# A nanobody built around an arginine

An arginine projects from a helix at the center of this binding site, offering a positively charged tip for pairing and a long stem for packing. Lysines, an aspartate and a hydrophobic patch lie around it. The target is a ribosomal L7Ae/L30e/S12e/Gadd45 family protein from the DPANN group, and the binder is a nanobody.

Target sequence: MSVEDLKKIINENIIIGTDRVIKGLKNNKIKKVFLASNCKKQTKEDILHYAKLGKIQVVELNIPNEEVGIVCKKPFSISVIGY

Starting nanobody: EVQLVESGGGLVQAGGSLRLFCAASGFTSGYYLMAWLRQAPGKRREWVADIDNGGVAFYADSVKDRFTISRDNAKNTVSLQMNSLKPEDTAIYFCARTRKGYIDVDSENVDNYAYWGQGTQVTVSS

Co-folded model of the target and the binder:
């Protein structure tokens, strides 16, 4: 899974941020999660926990949160995205 | 300065519907959450629903499947369609917004909203 997969979905209703992605996972609103390469350990563990319960794929990107923000065309860094 | 003005409240019989509107003016550019919160008589203000710039919404369990929040970024408006209303929904409903850039926050926490409307009364009779 790659940055190219992220680029394919940025024009859809993506969910941005750790709290909102976790809420989306709990509400069965998410098909896939993307994590920046520098995502904090606790955040990654929390995301993996809820994603596993719902059998949701988690993609660990090879770019840091600053670059994820740029790929998503947002003026801020992004560590966690839900689709 | 950001100003939020609610409208659409009123008296309705149980089982009925209402649509609330919130018009935003001032500094409306950027990324932030919009929300509806409510305060019933004698109770603390509670989160009802929120929506981000992309239209992704979350709802309190008590209103899930009955209420729908919508956001029109071009018109700077937020609405709340309330169906199957119950007497327990009686409250003052407030439109609220986070500070610009505050989109990864606990939207259920009242303290995360920086801008508030004056509120609109919704009364549901049995």
């Amino acid at each position: 899974m790659s940055v190219e997969d992220l680029k394919k979905i940025i024009n859809e209703n993506i969910i941005i941020g750790t709290d909102r992605v976790i809420k989306g996972l709990k509400n069965n609103k998410i098909k896939k999660v993307f994590l920046a390469s520098n995502c904090k350990k606790q955040t990654k563990e929390d995301i993996l926990h809820y994603a596993k319960l719902g059998k949701i794929q988690v993609v660990e990107l090879n770019i840091p949160n600053e670059e994820v923000g740029i790929v998503c065309k947002k003026p801020f860094s992004i560590s966690v995205i839900g689709y | 300065e950001v100003q939020l003005v609610e409208s659409g409240g009123g008296l309705v019989q149980a089982g009925g519907s209402l649509r609330l509107f919130c018009a935003a003016s001032g500094f409306t550019s950027g990324y932030y959450l919009m929300a509806w919160l409510r305060q019933a008589p004698g109770k603390r203000r509670e989160w009802v629903a929120d929506i981000d710039n992309g239209g992704v919404a979350f709802y309190a369990d008590s209103v899930k499947d009955r209420f729908t929040i919508s956001r029109d970024n071009a018109k700077n408006t937020v609405s709340l369609q309330m169906n199957s209303l119950k007497p327990e929904d009686t409250a003052i409903y407030f439109c609220a917004r986070t500070r610009k850039g505050y989109i990864d926050v606990d939207s259920e926490n009242v303290d995360n909203y920086a801008y508030w409307g004056q509120g609109t009364q919704v009364t549901v009779s049995s």

All structures and outcomes here were computed, and none was measured at the bench. Numbering runs sequentially along each chain and follows no antibody scheme.

That arginine is the target's Arg20. At the start, the binder met it with Leu33 from CDR1 and Asp50, Val56 and Phe58 from CDR2. CDR3 reached the neighboring target residues Asp19 and Lys23, along with the patch formed by Ile16 and Phe76. A script chose the substitutions, and each variant was compared with the parent, meaning the best design so far.

## The loops facing the target helix

The first variant changed CDR2 valine 56 to tyrosine and phenylalanine 58 to arginine. Predicted affinity fell sharply. Val56 had rested against the target's Asn13 and Ile15, and Phe58 against its Arg20, Lys23, Gly24 and Lys29. The variant could not be placed reliably, perhaps because arginine faced positive neighbors or tyrosine was too bulky.

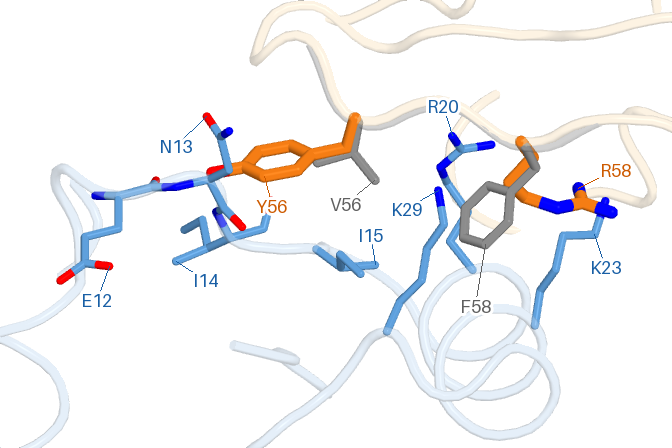
Valine 56 to tyrosine and phenylalanine 58 to arginine on the parent's pose, with old side chains gray, new ones orange and target residues, including Ile15 and Arg20, blue. Throughout, dashed lines are the polar contacts of just the one model drawn; the text counts only contacts that most of the models share.

With CDR3 aspartate 104 changed to asparagine and serine 107 to glycine, predicted affinity was much lower. Asp104 had hydrogen-bonded to the target backbone at Thr18 and Asp19, and Ser107 to the target's Lys23. No dependable pose remained. Asparagine may suit the start of a helix less well than a negative charge does, and glycine has no hydroxyl to offer.

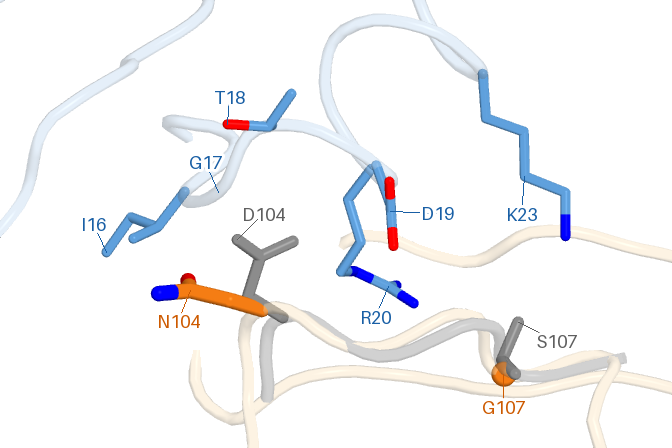
Aspartate 104 to asparagine and serine 107 to glycine, beside target Thr18, Asp19 and Lys23.

Next came tyrosine 31 to valine, aspartate 50 to glutamine, aspartate 104 to tyrosine and aspartate 106 to asparagine. The calculation strongly disfavored the set. Tyr31 in CDR1 had covered the target's Lys74, Pro75 and Phe76, Asp50 had formed a salt bridge with its Arg20, and Asp106 had grazed its Asp19. Stripping acids from around a basic site plausibly hurt, though the new arrangement was uncertain.

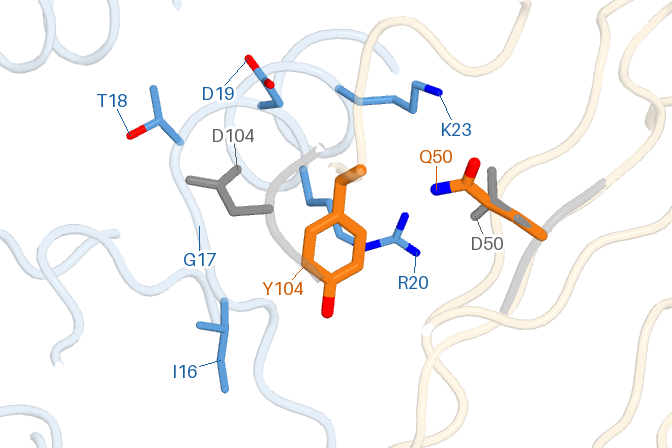
Aspartate 104 to tyrosine and aspartate 50 to glutamine on the parent's pose, near target Thr18, Asp19 and Arg20.

Changing alanine 57 to aspartate and phenylalanine 58 to arginine made the modelled interaction far weaker, with no clear binding mode. Ala57 had made a backbone hydrogen bond to the target's Lys29. Since that bond need not depend on the side chain, losing the Phe58 ring is a reasonable suspect.

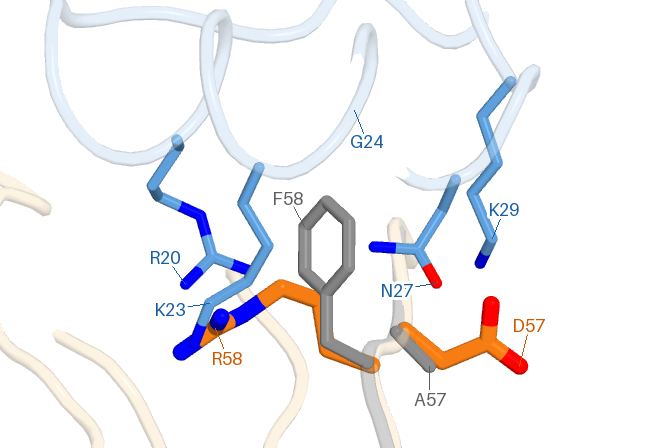
Phenylalanine 58 to arginine and alanine 57 to aspartate on the parent's pose, with target Arg20, Lys23 and Lys29.

Leucine 33 to glutamate was paired with phenylalanine 58 to glutamine, and predicted affinity fell steeply. Both original side chains had lain against the target's Arg20. The prediction settled on no convincing complex, suggesting that polar groups could not replace that nonpolar cover.

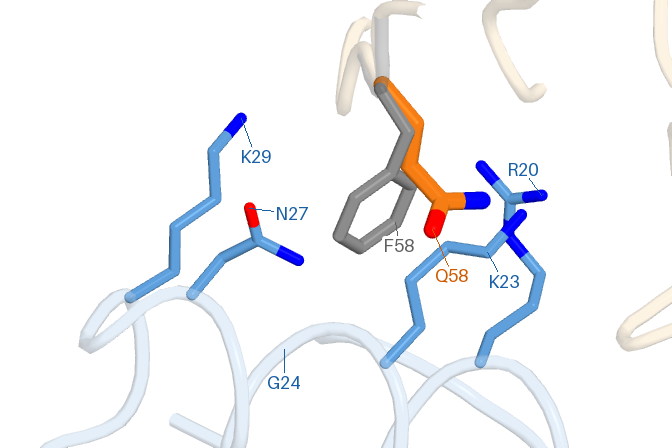
Phenylalanine 58 to glutamine on the parent's pose, among target Arg20, Lys23 and Gly24.

Alanine 57 to proline with serine 107 to glycine was heavily disfavored by the calculation, leaving the pose unresolved. Proline lacks a backbone amide hydrogen and may have disturbed the bond to the target's Lys29, while glycine removed the hydroxyl that had reached its Lys23.

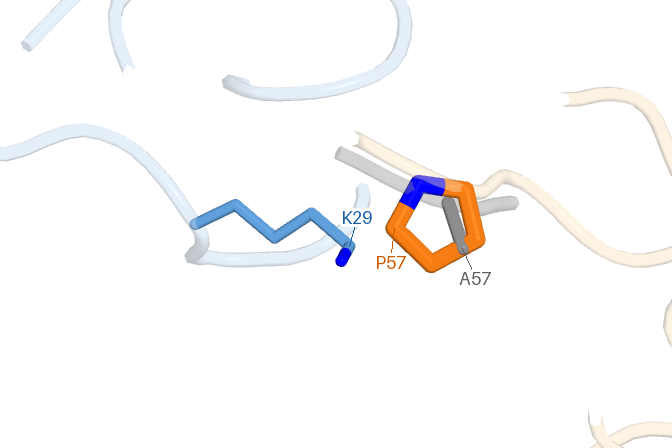
Alanine 57 to proline beside target Lys29.

Still working from the starting design, the next variant changed aspartate 50 to glutamate, isoleucine 103 to valine, aspartate 106 to glutamate and serine 107 to threonine. Predicted affinity rose. The longer Glu50 kept the salt bridge to the target's Arg20 and also reached Lys23. Thr107 retained the bond to that lysine, added hydrogen bonding to the target's Asp19 and leaned on Arg20. Val103 covered the hydrophobic patch as isoleucine had, and Glu106 stayed marginal, while Asp104 lost part of its hold on the helix. The richer polar network probably helped, and all four substitutions entered the new parent.

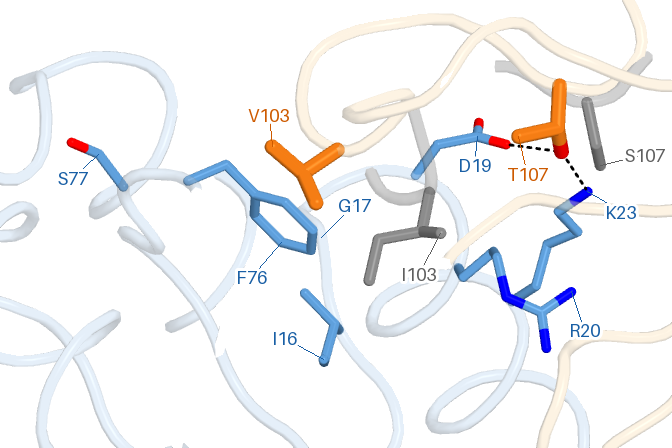
Isoleucine 103 to valine and serine 107 to threonine, with the earlier binder laid onto the variant's pose, near target Ile16, Asp19, Lys23 and Phe76.

## The hydrophobic patch and CDR1

Changing leucine 33 to glutamine and valine 103 to leucine gave much lower predicted affinity. Gln33 still touched the target's Arg20, but Leu103 lost the target's Ile16 and only brushed Phe76. Thr107 also slipped off the arginine. Leucine branches farther from the backbone than valine, which may fit this patch poorly.

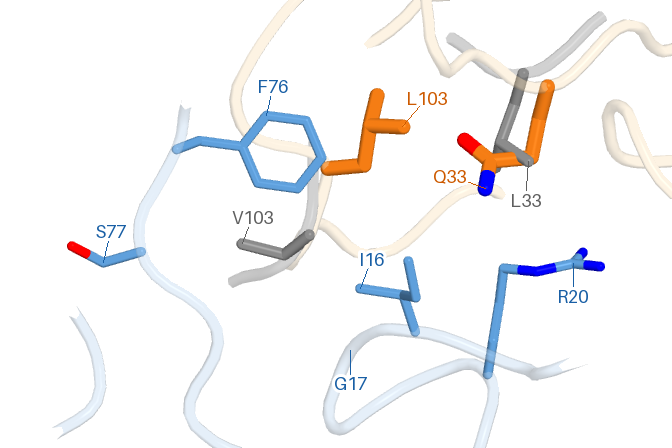
Valine 103 to leucine and leucine 33 to glutamine, with target Ile16, Arg20 and Phe76.

After tyrosine 31 to glutamine and valine 103 to tyrosine, the modelled interaction got weaker. Both positions kept contact with the target's Phe76 but lost Ile16. Gln31 picked up the target's Lys74, apparently too little to compensate.

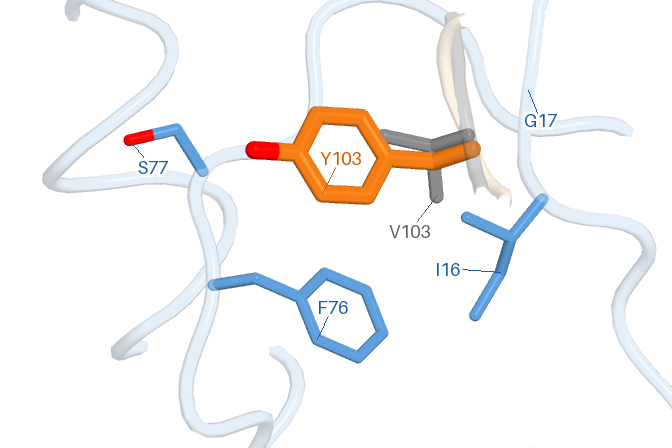
Valine 103 to tyrosine near target Ile16 and Phe76.

## The CDR2 edge and the charged center

One variant combined glutamate 50 to aspartate, valine 56 to isoleucine, lysine 100 to proline and threonine 107 to serine. Predicted affinity was essentially unchanged, so the parent stayed. Ile56 reached the target's Asn13, which Val56 no longer touched, while Ser107 kept only a backbone bond to the target's Asp19. Asp50 preserved the salt bridges, and position 100 in CDR3 had no lasting contact. Gains and losses may have cancelled.

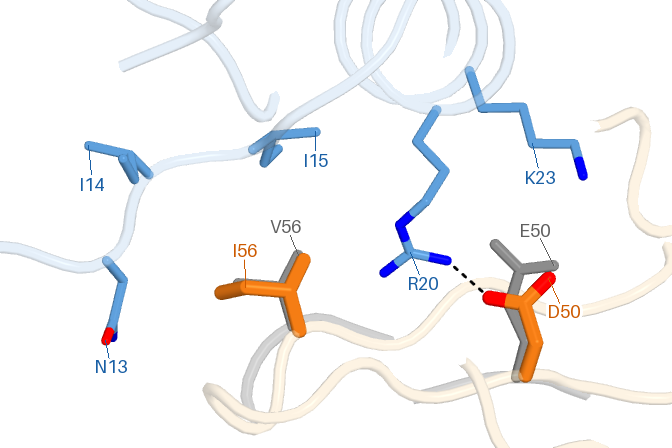
Valine 56 to isoleucine and glutamate 50 to aspartate, with target Asn13, Ile15, Arg20 and Lys23.

When valine 56 to isoleucine came with tyrosine 102 to aspartate, predicted affinity was higher. The larger Ile56 again added the target's Asn13 while keeping its Ile15 contact and backbone bond to Arg20. Neither residue at CDR3 position 102 engaged the target steadily, although extra negative charge might complement this basic site. Both substitutions were carried forward.

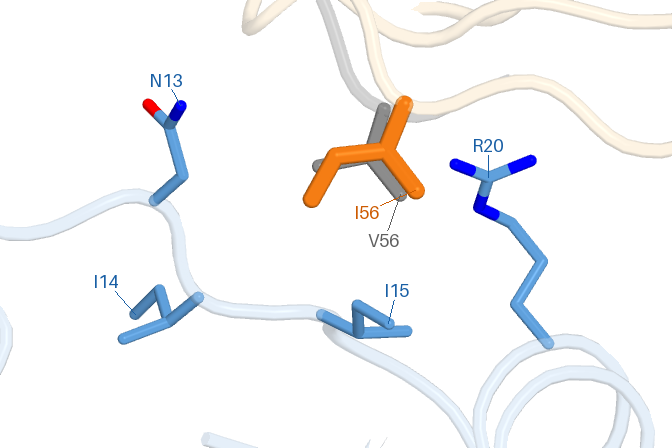
Valine 56 to isoleucine beside target Asn13, Ile15 and Arg20.

Valine 103 to isoleucine plus threonine 107 to glycine lowered predicted affinity. Ile103 kept the same partners, but Gly107 gave up threonine's hydrogen bonds to the target's Asp19 and Lys23. The binder's Glu106 and Glu108 also sat close to that aspartate, probably adding repulsion.

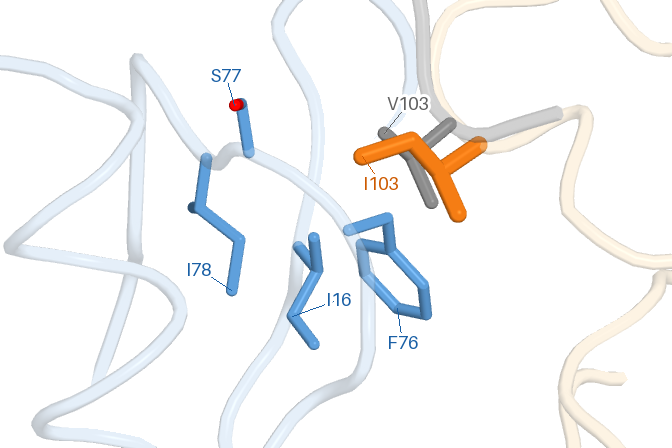
Valine 103 to isoleucine with target Ile16 and Phe76.

Returning glutamate 50 to aspartate and threonine 107 to serine weakened the modelled interaction. Asp50 still paired with the target's Arg20 and Lys23, but Ser107 held only the lysine, losing Asp19 and Arg20. Threonine's methyl group may both pack and orient its hydroxyl. This fits the idea that Ile56 had offset the same pair earlier.

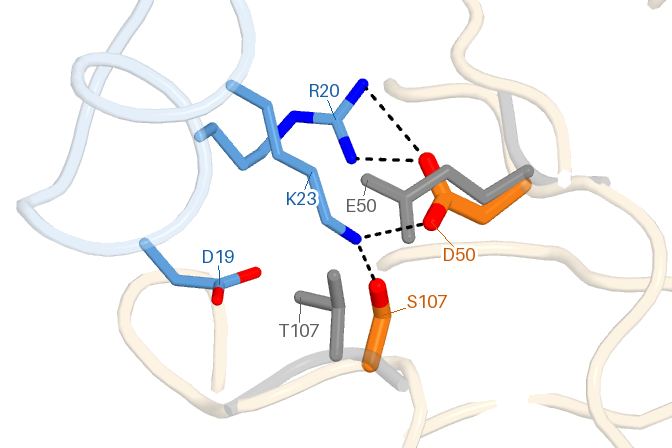
Threonine 107 to serine and glutamate 50 to aspartate, facing target Asp19, Arg20 and Lys23.

## Around the target's Arg20 and Lys23

Leucine 33 to isoleucine, phenylalanine 58 to glutamate, valine 103 to threonine and glutamate 108 to isoleucine were tried together. Predicted affinity fell a long way, and no trustworthy pose emerged. The set made hydrophobic contact residues polar and removed Glu108, a salt-bridge partner of the target's Lys23, so several causes are plausible.

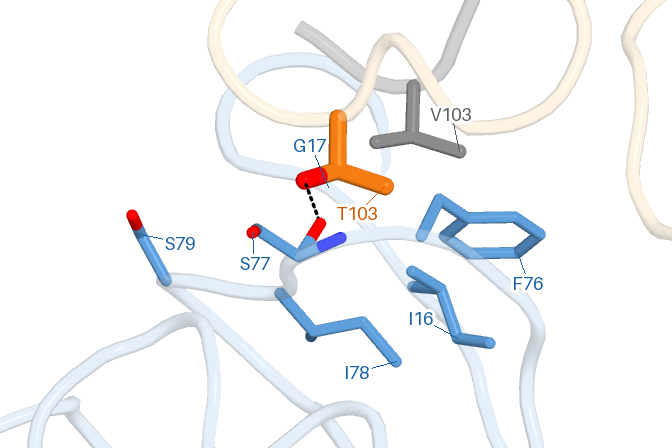
Valine 103 to threonine near target Ile16, Phe76 and Ser77.

With leucine 33 to tyrosine and valine 103 to isoleucine, the modelled interaction became much weaker. Both positions kept their partners, but Thr107 lost its packing against the target's Arg20, and Glu108 its bridge to Lys23. The bulky tyrosine may have shifted these neighbors.

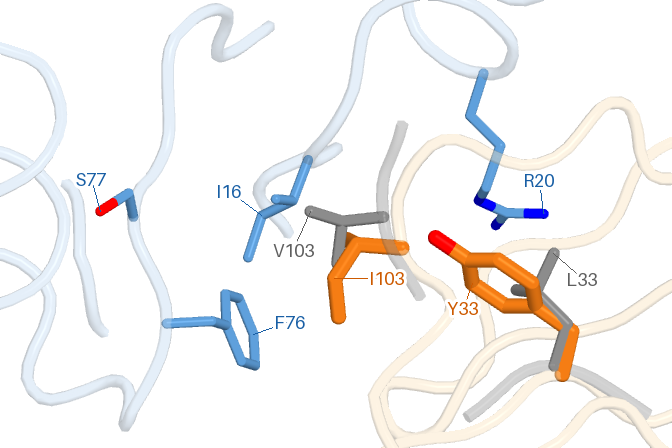
Valine 103 to isoleucine and leucine 33 to tyrosine, with target Ile16, Arg20 and Phe76.

Shortening glutamate 50 to aspartate and glutamate 106 to aspartate was disfavored by the calculation. The salt bridges from position 50 survived. However, Asp106 brought its charge near the target's Asp19, and Thr107 lost its grip on that residue and on Arg20. The length of these acids seems to matter to the surrounding network.

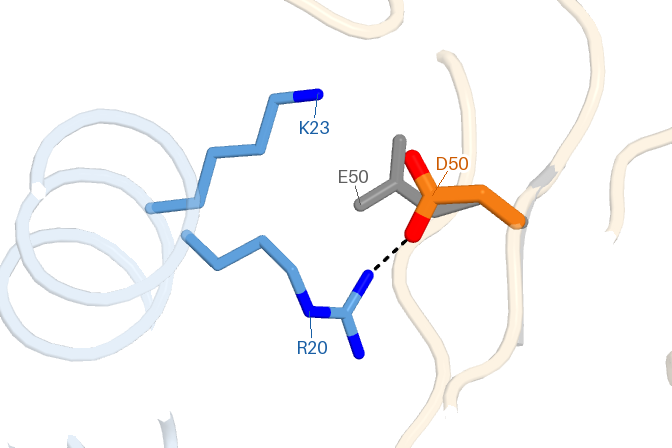
Glutamate 50 to aspartate beside target Arg20 and Lys23.

Tyrosine 31 to lysine with aspartate 52 to phenylalanine left predicted affinity far lower. In the parent, Tyr31 lay against the target's Phe76, and Asp52 in CDR2 had come to form a salt bridge with its Arg20. The variant's placement was uncertain, but losing either the aromatic contact or the charge pair could explain the drop.

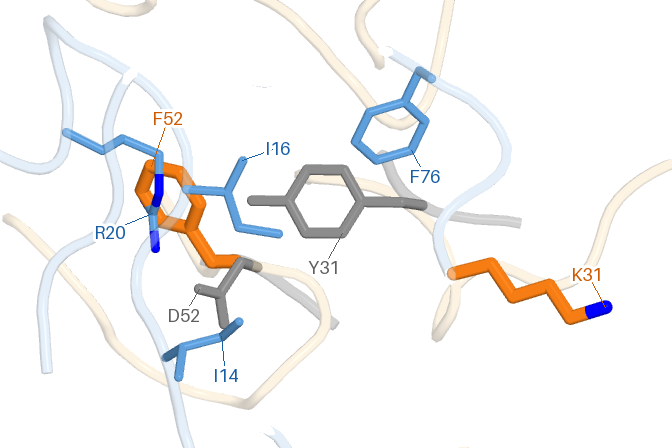
Aspartate 52 to phenylalanine and tyrosine 31 to lysine on the parent's pose, with target Ile16, Arg20 and Phe76.

## Along CDR2 and CDR3

Another variant changed phenylalanine 58 to glutamate, glycine 101 to leucine, valine 103 to alanine and glutamate 108 to proline. The calculation strongly disfavored it and gave no reliable pose. Gly101 had only skimmed the target's Phe76, but the other substitutions removed the ring against the helix, some cover for the patch and a partner for the target's Lys23. Any of these could have contributed.

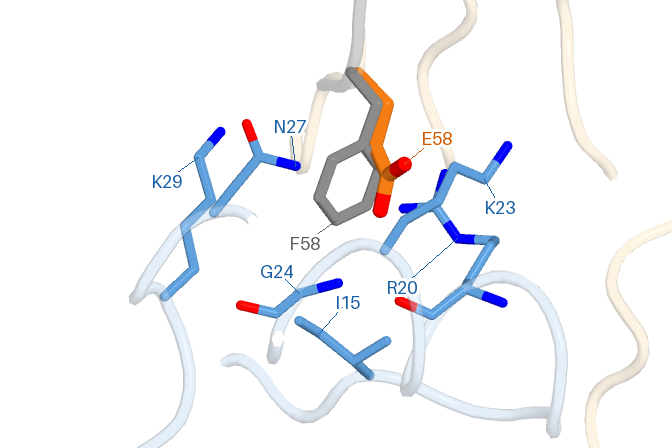
Phenylalanine 58 to glutamate on the parent's pose, among target Arg20, Lys23, Asn27 and Lys29.

Changing asparagine 53 to proline in CDR2 and asparagine 112 to serine in CDR3 made the modelled interaction stronger, and both were kept. Neither position touched the target consistently before or after, so the contacts do not explain the gain.

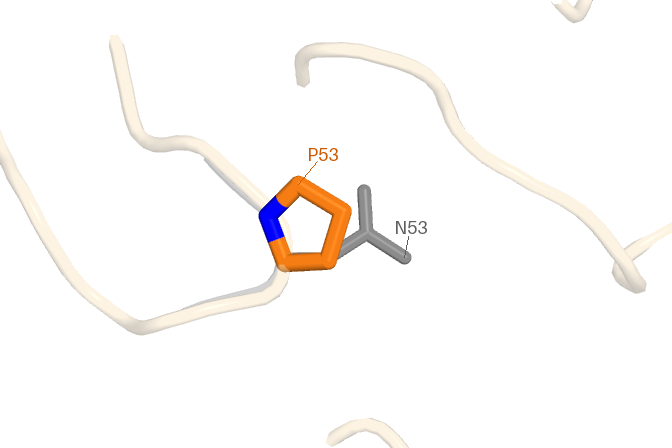
Asparagine 53 to proline, with no target residue near enough to draw.

## The whole interface

That variant was the best overall, with far higher predicted affinity than the start and a confidently modelled interface. Its new residues were Glu50, Pro53, Ile56, Asp102, Val103, Glu106, Thr107 and Ser112.

Final nanobody: EVQLVESGGGLVQAGGSLRLFCAASGFTSGYYLMAWLRQAPGKRREWVAEIDPGGIAFYADSVKDRFTISRDNAKNTVSLQMNSLKPEDTAIYFCARTRKGDVDVETENVDSYAYWGQGTQVTVSS

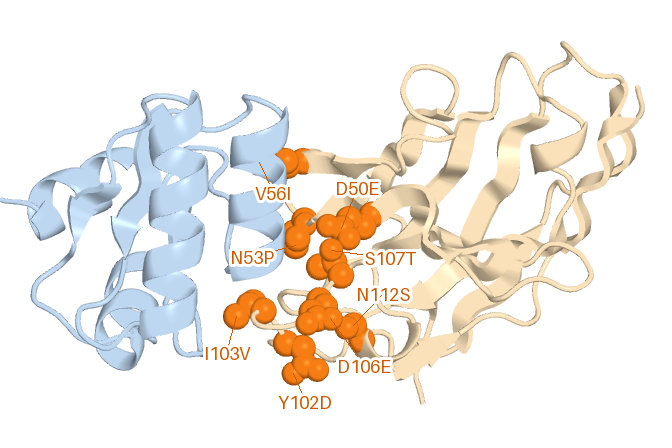
The final complex, with the target pale blue, the binder pale orange and side chains that differ from the start as orange spheres.

Every variant carried several substitutions, so preferences at single positions remain inferences. The predictions favor giving the target's Arg20 and Lys23 both charge partners and nonpolar cover. On the binder, that means acids at 50, 52 and 108, preferably glutamate at 50, with leucine at 33 and phenylalanine at 58. They also favor Thr107 for hydrogen bonding to the helix, Ile56 against the target's Asn13 and Ile15, and Ala57 for the backbone bond to its Lys29. The target's Ile16 and Phe76 appear best served by a compact Val103 and an aromatic Tyr31.

The predictions disfavor designs with a polar or charged residue at binder position 58, glycine at 107, leucine or tyrosine at 103, or a polar or bulkier replacement for Leu33. They also argue against removing the acids that face the target's Arg20, or crowding negative charge against its Asp19.